The target is a SnoaL-like domain-containing protein from Actinomycetes. Its binding site combines a helical segment, several β-strands and the adjoining loops.

Target sequence: MTQDRKNDVITYLTALERGQPDVARALCAATATVWHNDGKGDKTLDEYFAGLNVQIATYDSIRYDITRQLSQASGVLQQHVVRVVTKNGERGGVYAAVYFGFDDVGLIDRIEAYANYIPDGQNG

Starting binder, a nanobody (VHH): QVQLVESGGGLVQPGGSLRLSCAASGFTLSDYEMYWVRQAPGKGPEWLSHMASGSNKTKYTDSVKGRFTISRDNAKNTLYLQMNSLKPDDTAVYYCVAFKLFGIGMDYWGQGTQVTVSS

Here is the predicted structure of the unmutated complex.
């Protein structure tokens, strides 16, 4: 029977919101791959979390404002805005659509993110 | 394409100094959050220093505070790490890392430069 994985995505994101990337990583299969629309192709889980750990260390808060979740047998497509406040007091958001794929034991094995980079000085 | 190239590593005695450079191409360095990160043998990556995009605000991890200085030359599109009072524990591969302030999961890494501190 197919499980509703919407809550599993929320659990993953909650760990990130709490500044607990190791907890989030534990919800992923060791062979998971991550992709973003940045032209760099797939990352291994190790590569993804190495960057994420650096990035999260600069944030005072991160919050996922989920606007829509659609589930299928082994995946969830989610639209959200990531709200960030940095330790330097800067605030912003990233509009994203993200697919989360799951393996047969319920671990995340794929993340595909379509995100619009936060505008800063490069646009203007 | 987007590229970060570190240089300036090498062998140095304890108490010595090195200056690392990170040349960026394909993007404007000051538009990005810039980090120096190191990875010692058998350990995970450790962030050392951060320079905020659009400003000169900086932060340092406790183990390097007072010994390392991050700086940026916008005209040369280059990030620097001045490392003083080097210790054997500073031996590692040093990387510069760039990401957009709010671009979670969208980081760029250089290939790294080796720093070895030993007698």
């Amino acid at each position: 029977m197919t499980q509703d994985r919407k809550n599993d995505v929320i659990t993953y994101l909650t760990a990130l919101e709490r500044g607990q990337p190791d907890v989030a990583r534990a919800l992923c299969a060791a062979t998971a791959t991550v992709w973003h629309n940045d032209g760099k192709g797939d990352k291994t889980l190790d590569e993804y979390f190495a960057g994420l750990n650096v990035q999260i260390a600069t944030y005072d808060s991160i919050r996922y404002d989920i606007t829509r979740q659609l589930s299928q047998a082994s995946g969830v497509l989610q639209q959200h805005v990531v709200r960030v406040v940095t330790k330097n007091g800067e605030r912003g958001g990233v509009y994203a659509a993200v697919y989360f794929g799951f393996d047969d034991v319920g671990l995340i094995d794929r993340i595909e993110a379509y995100a619009n980079y936060i505008p800063d000085g490069q646009n203007g | 394409q987007v590229q970060l190239v570190e240089s300036g590593g090498g062998l140095v005695q304890p108490g010595g100094s090195l200056r690392l450079s990170c040349a960026a191409s394909g993007f404007t360095l000051s538009d990005y959050e810039m980090y120096w990160v190191r990875q010692a043998p058998g350990k995970g990556p450790e962030w050392l220093s951060h320079m905020a995009s659009g400003s000169n605000k900086t932060k340092y991890t406790d183990s390097v505070k007072g010994r390392f200085t991050i700086s940026r030359d916008n005209a040369k599109n280059t990030l620097y790490l001045q490392m003083n009072s080097l210790k054997p524990d500073d031996t590692a591969v040093y990387y510069c890392v760039a990401f957009k302030l709010f671009g979670i999961g969208m980081d760029y890494w250089g290939q790294g430069t080796q720093v070895t501190v030993s007698s």

Nothing here has been assayed, and all structures and effects on binding are model predictions. Residues are numbered sequentially along each chain, not by an antibody scheme.

In the starting complex, binder Tyr35, Val37, Trp47 and Trp109 lie against the target helix between Ala50 and Thr58. The binder's CDR3 loop reaches target strand residues including His36, Val82, Val84 and Tyr117, and its backbone hydrogen bonds to target Lys40, Lys43, Gln55 and Tyr59. Each mutant is compared with the parent sequence, meaning the best design up to that point.

With p.Leu29Val in place, the binder is predicted to outbind the parent sequence. Neither leucine nor valine makes a steady target contact from this CDR1 position. Elsewhere, binder Tyr35 gains contact with target Ala57, and binder Asp107 settles against target Gly51 and hydrogen bonds to Gln55. The smaller side chain may therefore act indirectly, by adjusting how the nanobody sits. The mutation is carried forward.

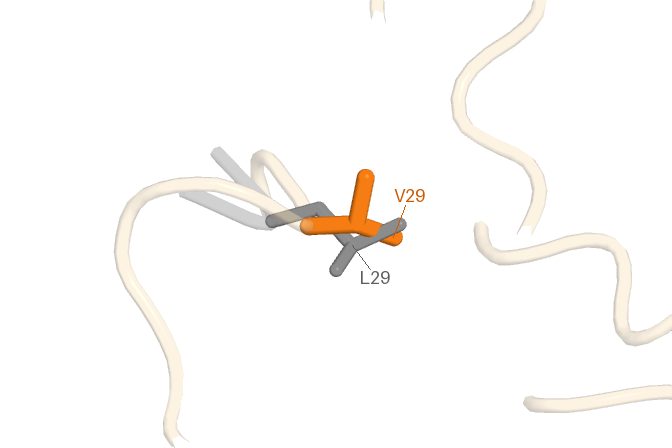
Close-up of p.Leu29Val, with the old side chain gray and the new one orange; target residues, blue in other close-ups, are too distant to be drawn. Each close-up shows one of several predicted models, with close polar atoms joined by dashes; the text counts only contacts that most of the models share.

The predicted affinity conferred by p.Asp31Lys, p.Lys57Glu and p.Ile104Val trails that of the parent sequence by a wide margin. Binder position 31 in CDR1 has no steady contact in either form, and position 57 in CDR2 only grazes target Asn88. In CDR3, Val104 keeps the isoleucine's contact with target Tyr59 and adds Val82. Along the helix, binder Trp47 and Phe99 gain contacts, but Tyr35 loses target Ala57 and its hydrogen bond to Thr58, and binder Val37 leaves target Val54. This shifted seating may explain the loss, and the mutant is discarded.

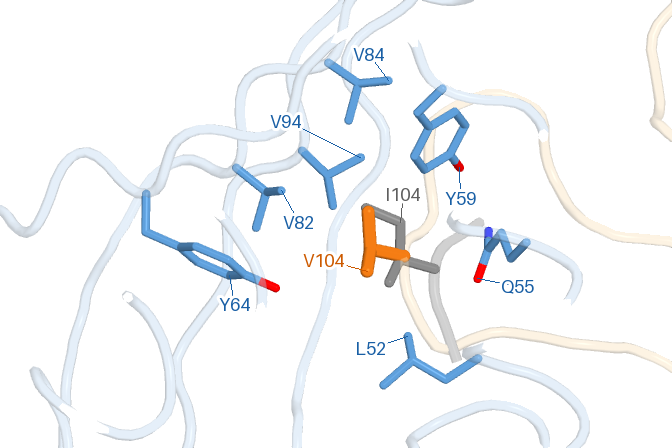
Close-up of p.Ile104Val with target Leu52, Gln55, Tyr59, Tyr64, Val82, Val84 and Val94.

According to the model, p.Ile104Val alone appears to compromise binding. Valine rests on target Tyr59 as isoleucine does, with one carbon fewer, while binder Lys59 comes near the like-charged target Lys87. Reduced burial or repulsion could contribute in this background. The loss is smaller than that of the preceding triple mutant, and the parent sequence stands.

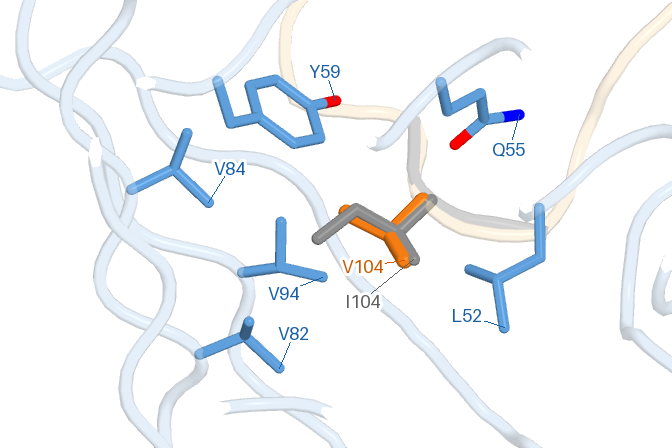
Close-up of p.Ile104Val with target Leu52, Gln55, Tyr59, Val82, Val84 and Val94.

The modelled interface for p.Leu101Thr, p.Gly103Gln, p.Ile104Val and p.Asp107Ser, all in CDR3, is likely better than that of the parent sequence. Thr101 exchanges the leucine's contacts with target Thr86 and Glu90 for a backbone hydrogen bond to target Tyr59. Gln103 keeps the backbone bond to target Gln55 and reaches target Tyr117, while Val104 touches both Tyr59 and Val82 of the target. Ser107 gives up the aspartate's salt bridge to target Lys43 and its contacts with Lys40, Gly51 and Gln55, forming instead a backbone bond to Lys43, which binder Gly105 releases. Binder Val2 and Met106 gain backbone bonds to target Lys40 and Gln55, respectively. The loop plausibly fits better as a whole, although no single mutation can be credited. All four are carried forward, including the valine that is unfavorable alone.

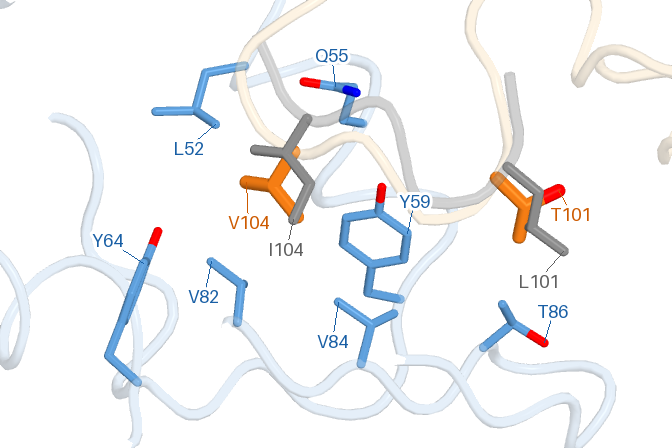
Close-up of p.Ile104Val and p.Leu101Thr with target residues including Gln55, Tyr59, Val82, Val84 and Thr86.

The predicted annotation for p.Asp31Lys is affinity-neutral. Neither side chain engages the target steadily, which is consistent with a charge reversal mattering little here. The parent sequence is kept.

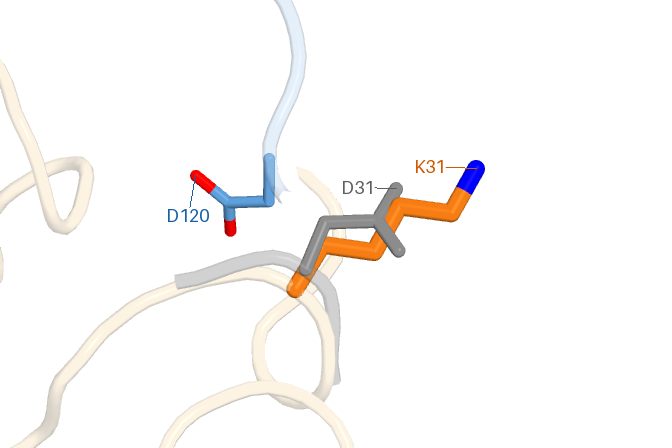
Close-up of p.Asp31Lys with target Asp120.

The computed reading of p.Tyr35Arg, p.His50Gln, p.Gly105Ala and p.Tyr108Ser is a probable large loss in affinity. The mutant cannot be placed reliably on the target, so only the old contacts are available. In the parent sequence, Tyr35 lies on target Val54 and hydrogen bonds to Thr58, which binder His50 brushes. The Gly105 backbone bonds to target Gln55, and Tyr108 rests on target Lys40. Removing two aromatic surfaces or adding a methyl group at the glycine could each be disruptive. None of the mutations is retained.

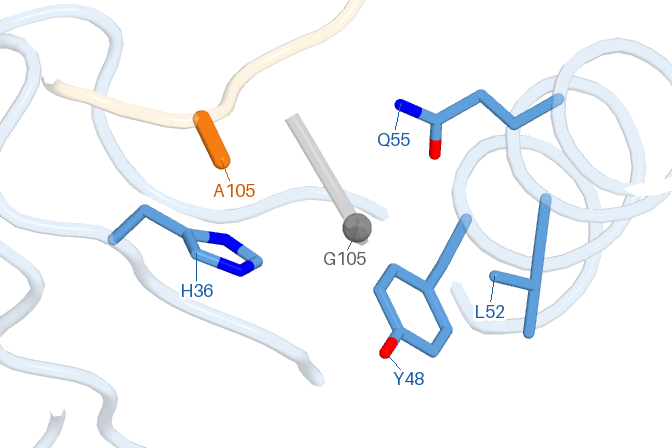
Close-up of p.Gly105Ala, laid onto the parent's pose, with target His36, Tyr48, Leu52 and Gln55.

With p.Ala52Ser in place, the binder is predicted to match the parent sequence. This CDR2 residue only skims target Asn88 in either form, and the added hydroxyl finds no steady partner on the target. Binder Met106 loses its backbone bond to target Gln55 at no evident cost. Alanine stays.

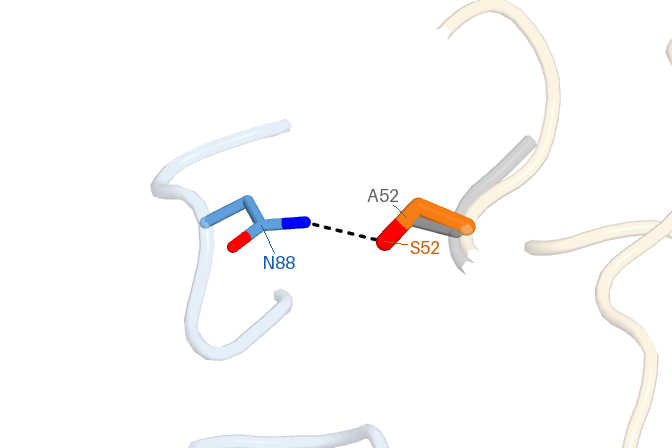
Close-up of p.Ala52Ser with target Asn88.

The affinity expected from p.Thr101Gln, p.Phe102Glu, p.Gln103Met and p.Gly105Gln falls far below that of the parent sequence. No dependable bound structure emerges. In the parent sequence, Phe102 covers target Val84, Glu90, Arg91, Gly92 and Tyr117, while the other three positions make backbone bonds to target Tyr59 or Gln55. Glutamate would replace a broad aromatic face with a negative charge near target Glu90, and glutamine may not fit in place of glycine. These possible causes cannot be separated, and the mutant is dropped.

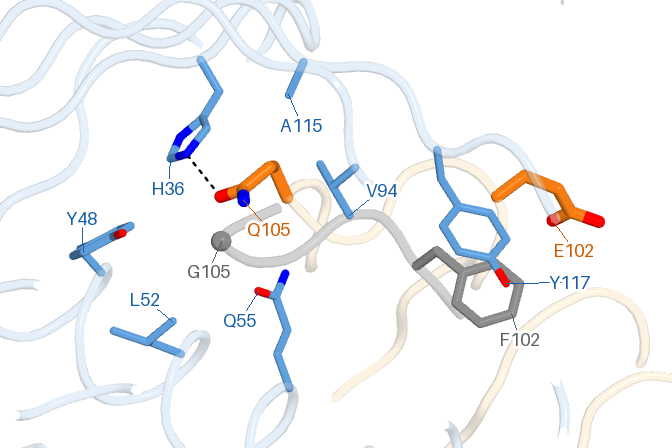
Close-up of p.Gly105Gln and p.Phe102Glu with target His36, Tyr48, Leu52, Gln55, Val94, Ala115 and Tyr117.

In the prediction, the combination of p.Asp31Lys, p.Gln103Gly, p.Val104Ile and p.Met106Phe appears to compromise binding severely. Lys31 remains unengaged, and Gly103 keeps its backbone bond but loses target Tyr117. Ile104 adds target Leu52 and Ile62 to the valine's contacts, and Phe106 adds target Ala115 and Tyr117 to the methionine's contacts with His36 and Asp38. Meanwhile, binder Tyr35 trades its hydrogen bond to target Thr58 for simple packing, and binder Trp47 and Phe99 lose target Ala57 and Thr58, respectively. Extra bulk in CDR3 may come at the expense of the fit along the helix. The parent sequence is unchanged.

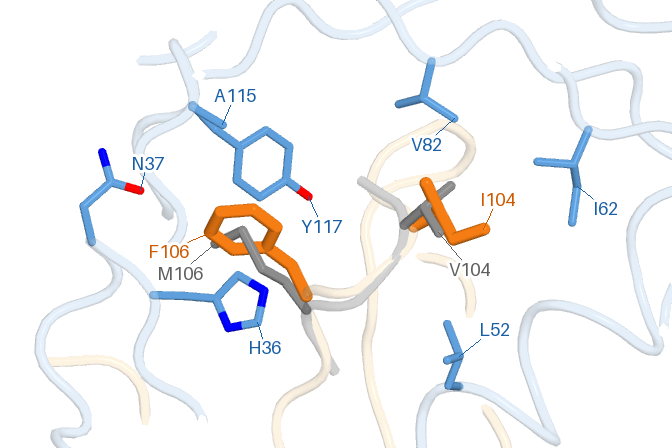
Close-up of p.Val104Ile and p.Met106Phe with target residues including His36, Leu52, Ile62, Val82, Ala115 and Tyr117.

The modelled interface for p.Thr101Leu, p.Val104Ile and p.Ser107Asp is likely worse than that of the parent sequence. These reversions restore the leucine's contacts with target Thr86 and Glu90 and the aspartate's salt bridge to target Lys43. However, Ile104 loses target Val82, and binder positions 2, 101 and 103 lose their backbone bonds to target Lys40, Tyr59 and Gln55, respectively. Because Gln103 is still present, it seems insufficient by itself to deliver the earlier gain in full. The reversions are not adopted.

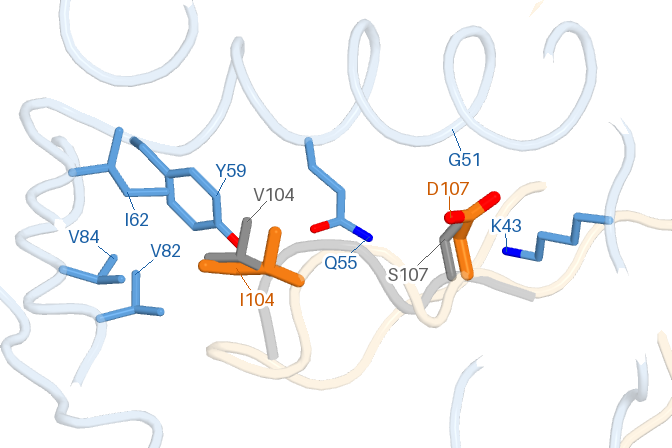
Close-up of p.Val104Ile and p.Ser107Asp with target residues including Lys43, Gly51, Gln55, Tyr59 and Val82.

The predicted annotation for p.Ser107Arg is strongly affinity-reducing. Serine makes a backbone bond to target Lys43, whereas the arginine mutant has no trustworthy placement. A long, positive side chain probably crowds this spot or repels target Lys40 and Lys43. Serine is retained.

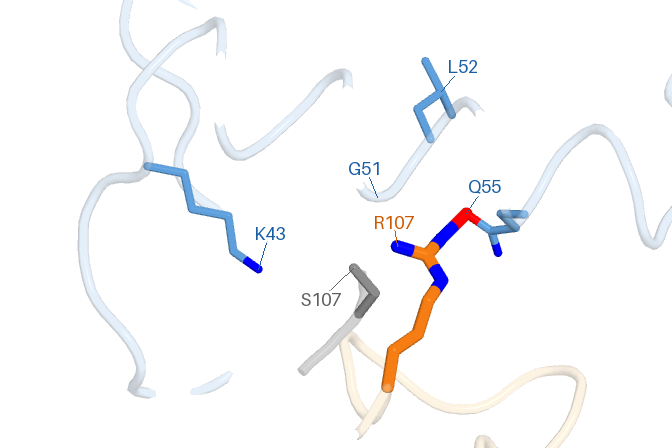
Close-up of p.Ser107Arg with target Lys43, Gly51, Leu52 and Gln55.

For p.Ser53Lys, p.Thr101Ser and p.Met106Phe, the prediction reads as a probable large drop in affinity. Binder position 53 in CDR2, previously unengaged, forms a salt bridge with target Glu90. Ser101 also hydrogen bonds to Glu90 while keeping the backbone bond to target Tyr59. Phe106 preserves the methionine's contacts and adds target Ala115, and binder Lys100 pairs with target Asp120. These added contacts do not explain the result. Phe106 recurs from another poor mutant, which makes it a suspect but does not isolate it. The mutant is set aside.

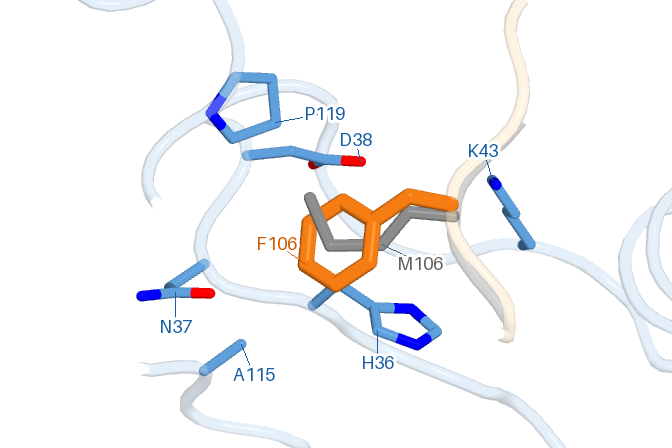
Close-up of p.Met106Phe with target His36, Asn37, Asp38, Lys43, Ala115 and Pro119.

With p.Glu33Asn, p.His50Asn, p.Val97Leu and p.Gly105Thr in place, the binder is predicted to underperform the parent sequence greatly. Its position on the target becomes uncertain. Asn33 should relieve the like-charge approach to target Glu90, and binder His50 and Val97 have only marginal contacts to lose, with target Thr58 and Val54. A plausible, unisolated cause is the branched threonine at position 105, where the glycine backbone bonds to target Gln55. The parent sequence stands.

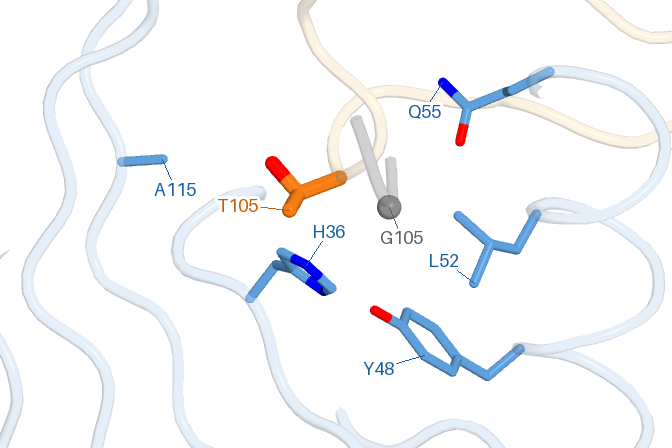
Close-up of p.Gly105Thr, laid onto the parent's pose, with target His36, Tyr48, Leu52, Gln55 and Ala115.

The computed affinity conferred by p.Ser107Lys lies far behind that of the parent sequence. As with arginine, replacing the serine beside target Lys43 leaves no reliable complex. Aspartate and serine both permit a defined interface, which suggests that length, positive charge or both are the problem. Serine is again kept.

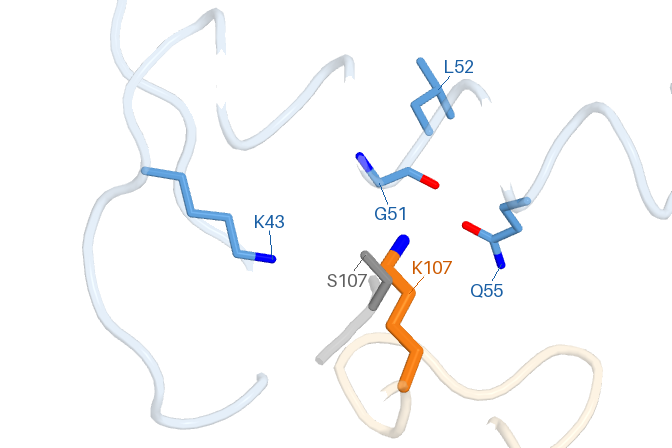
Close-up of p.Ser107Lys with target Lys43, Gly51, Leu52 and Gln55.

As modelled, p.Glu33Tyr, p.Lys57Gln and p.Gln103Tyr together appear to weaken binding sharply. Tyr33 replaces a like-charge approach to target Glu90 with packing and a hydrogen bond, and Gln57 remains at the fringe of target Asn88. Tyr103 keeps the glutamine's contacts and adds target Val94 and Ala115. However, binder Thr101 and Val104 both lose target Tyr59, and Phe99 loses target Thr58. The new rings may draw CDR3 away from the end of the helix. These mutations are not carried forward.

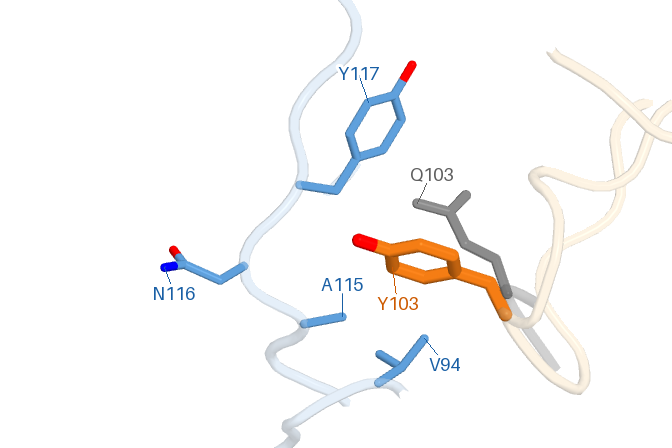
Close-up of p.Gln103Tyr with target Val94, Ala115, Asn116 and Tyr117.

The predicted interface for p.Asp31Lys, p.Asn56Ser and p.Lys57Glu is likely better than that of the parent sequence. Binder positions 31 and 56 have no steady contact before or after, but Glu57 turns a glancing approach to target Asn88 into a hydrogen bond, for which a carboxylate and an amide are well matched. Binder Tyr35 regains target Ala57 and bonds to the backbone of Thr58. Since p.Asp31Lys alone is predicted to be neutral, the CDR2 changes probably contribute. Lys31 and Glu57 also occur in an earlier, much poorer mutant, so any benefit seems to depend on context. All three mutations are carried forward.

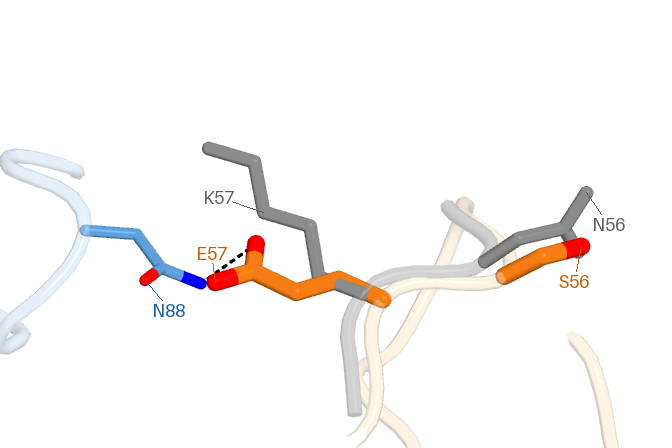
Close-up of p.Lys57Glu and p.Asn56Ser with target Asn88.

This mutant is the best design overall, with a confidently modelled interface and far better predicted binding than the starting nanobody. It carries p.Leu29Val, p.Asp31Lys, p.Asn56Ser, p.Lys57Glu, p.Leu101Thr, p.Gly103Gln, p.Ile104Val and p.Asp107Ser.

Final sequence: QVQLVESGGGLVQPGGSLRLSCAASGFTVSKYEMYWVRQAPGKGPEWLSHMASGSSETKYTDSVKGRFTISRDNAKNTLYLQMNSLKPDDTAVYYCVAFKTFQVGMSYWGQGTQVTVSS

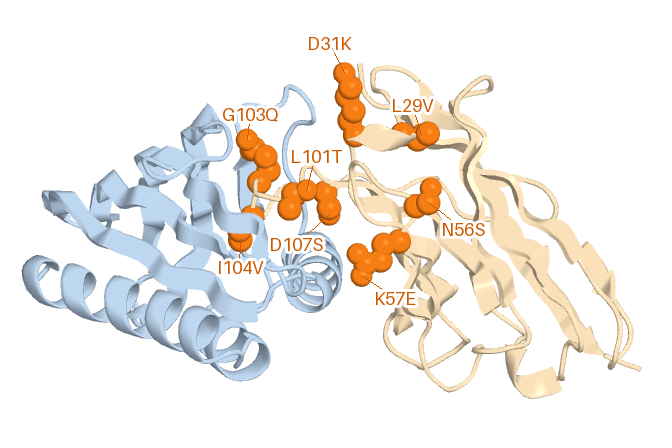
The whole final complex, with the target pale blue, the binder pale orange and side chains that differ from the start as orange spheres.

The predictions favor a binder that holds the target helix while its CDR3 backbone bonds to target Lys43, Gln55 and Tyr59. The helix suits aromatic and nonpolar side chains at binder positions 35, 37, 47, 99 and 109, with Tyr35 also hydrogen bonding to target Thr58. Within CDR3, the favored design places aromatic Phe102 over the target strands, compact Val104 against target Tyr59 and Val82, and flexible Met106 against target His36 and Asp38. Val104 is favored as part of a set with the neutral, polar Thr101, Gln103 and Ser107. At the periphery, the predictions favor binder Val29 and, alongside Lys31 and Ser56, a glutamate at position 57 facing target Asn88.

The clearest feature to avoid is a long, positive side chain at binder position 107. Replacing binder Gly105, removing the rings at 35 or 102, and introducing rings at 103 or 106 are also disfavored, although that evidence comes only from combined mutations. Additional contacts or salt bridges do not reliably improve predicted binding, particularly when the hold on target Thr58 or Tyr59 loosens.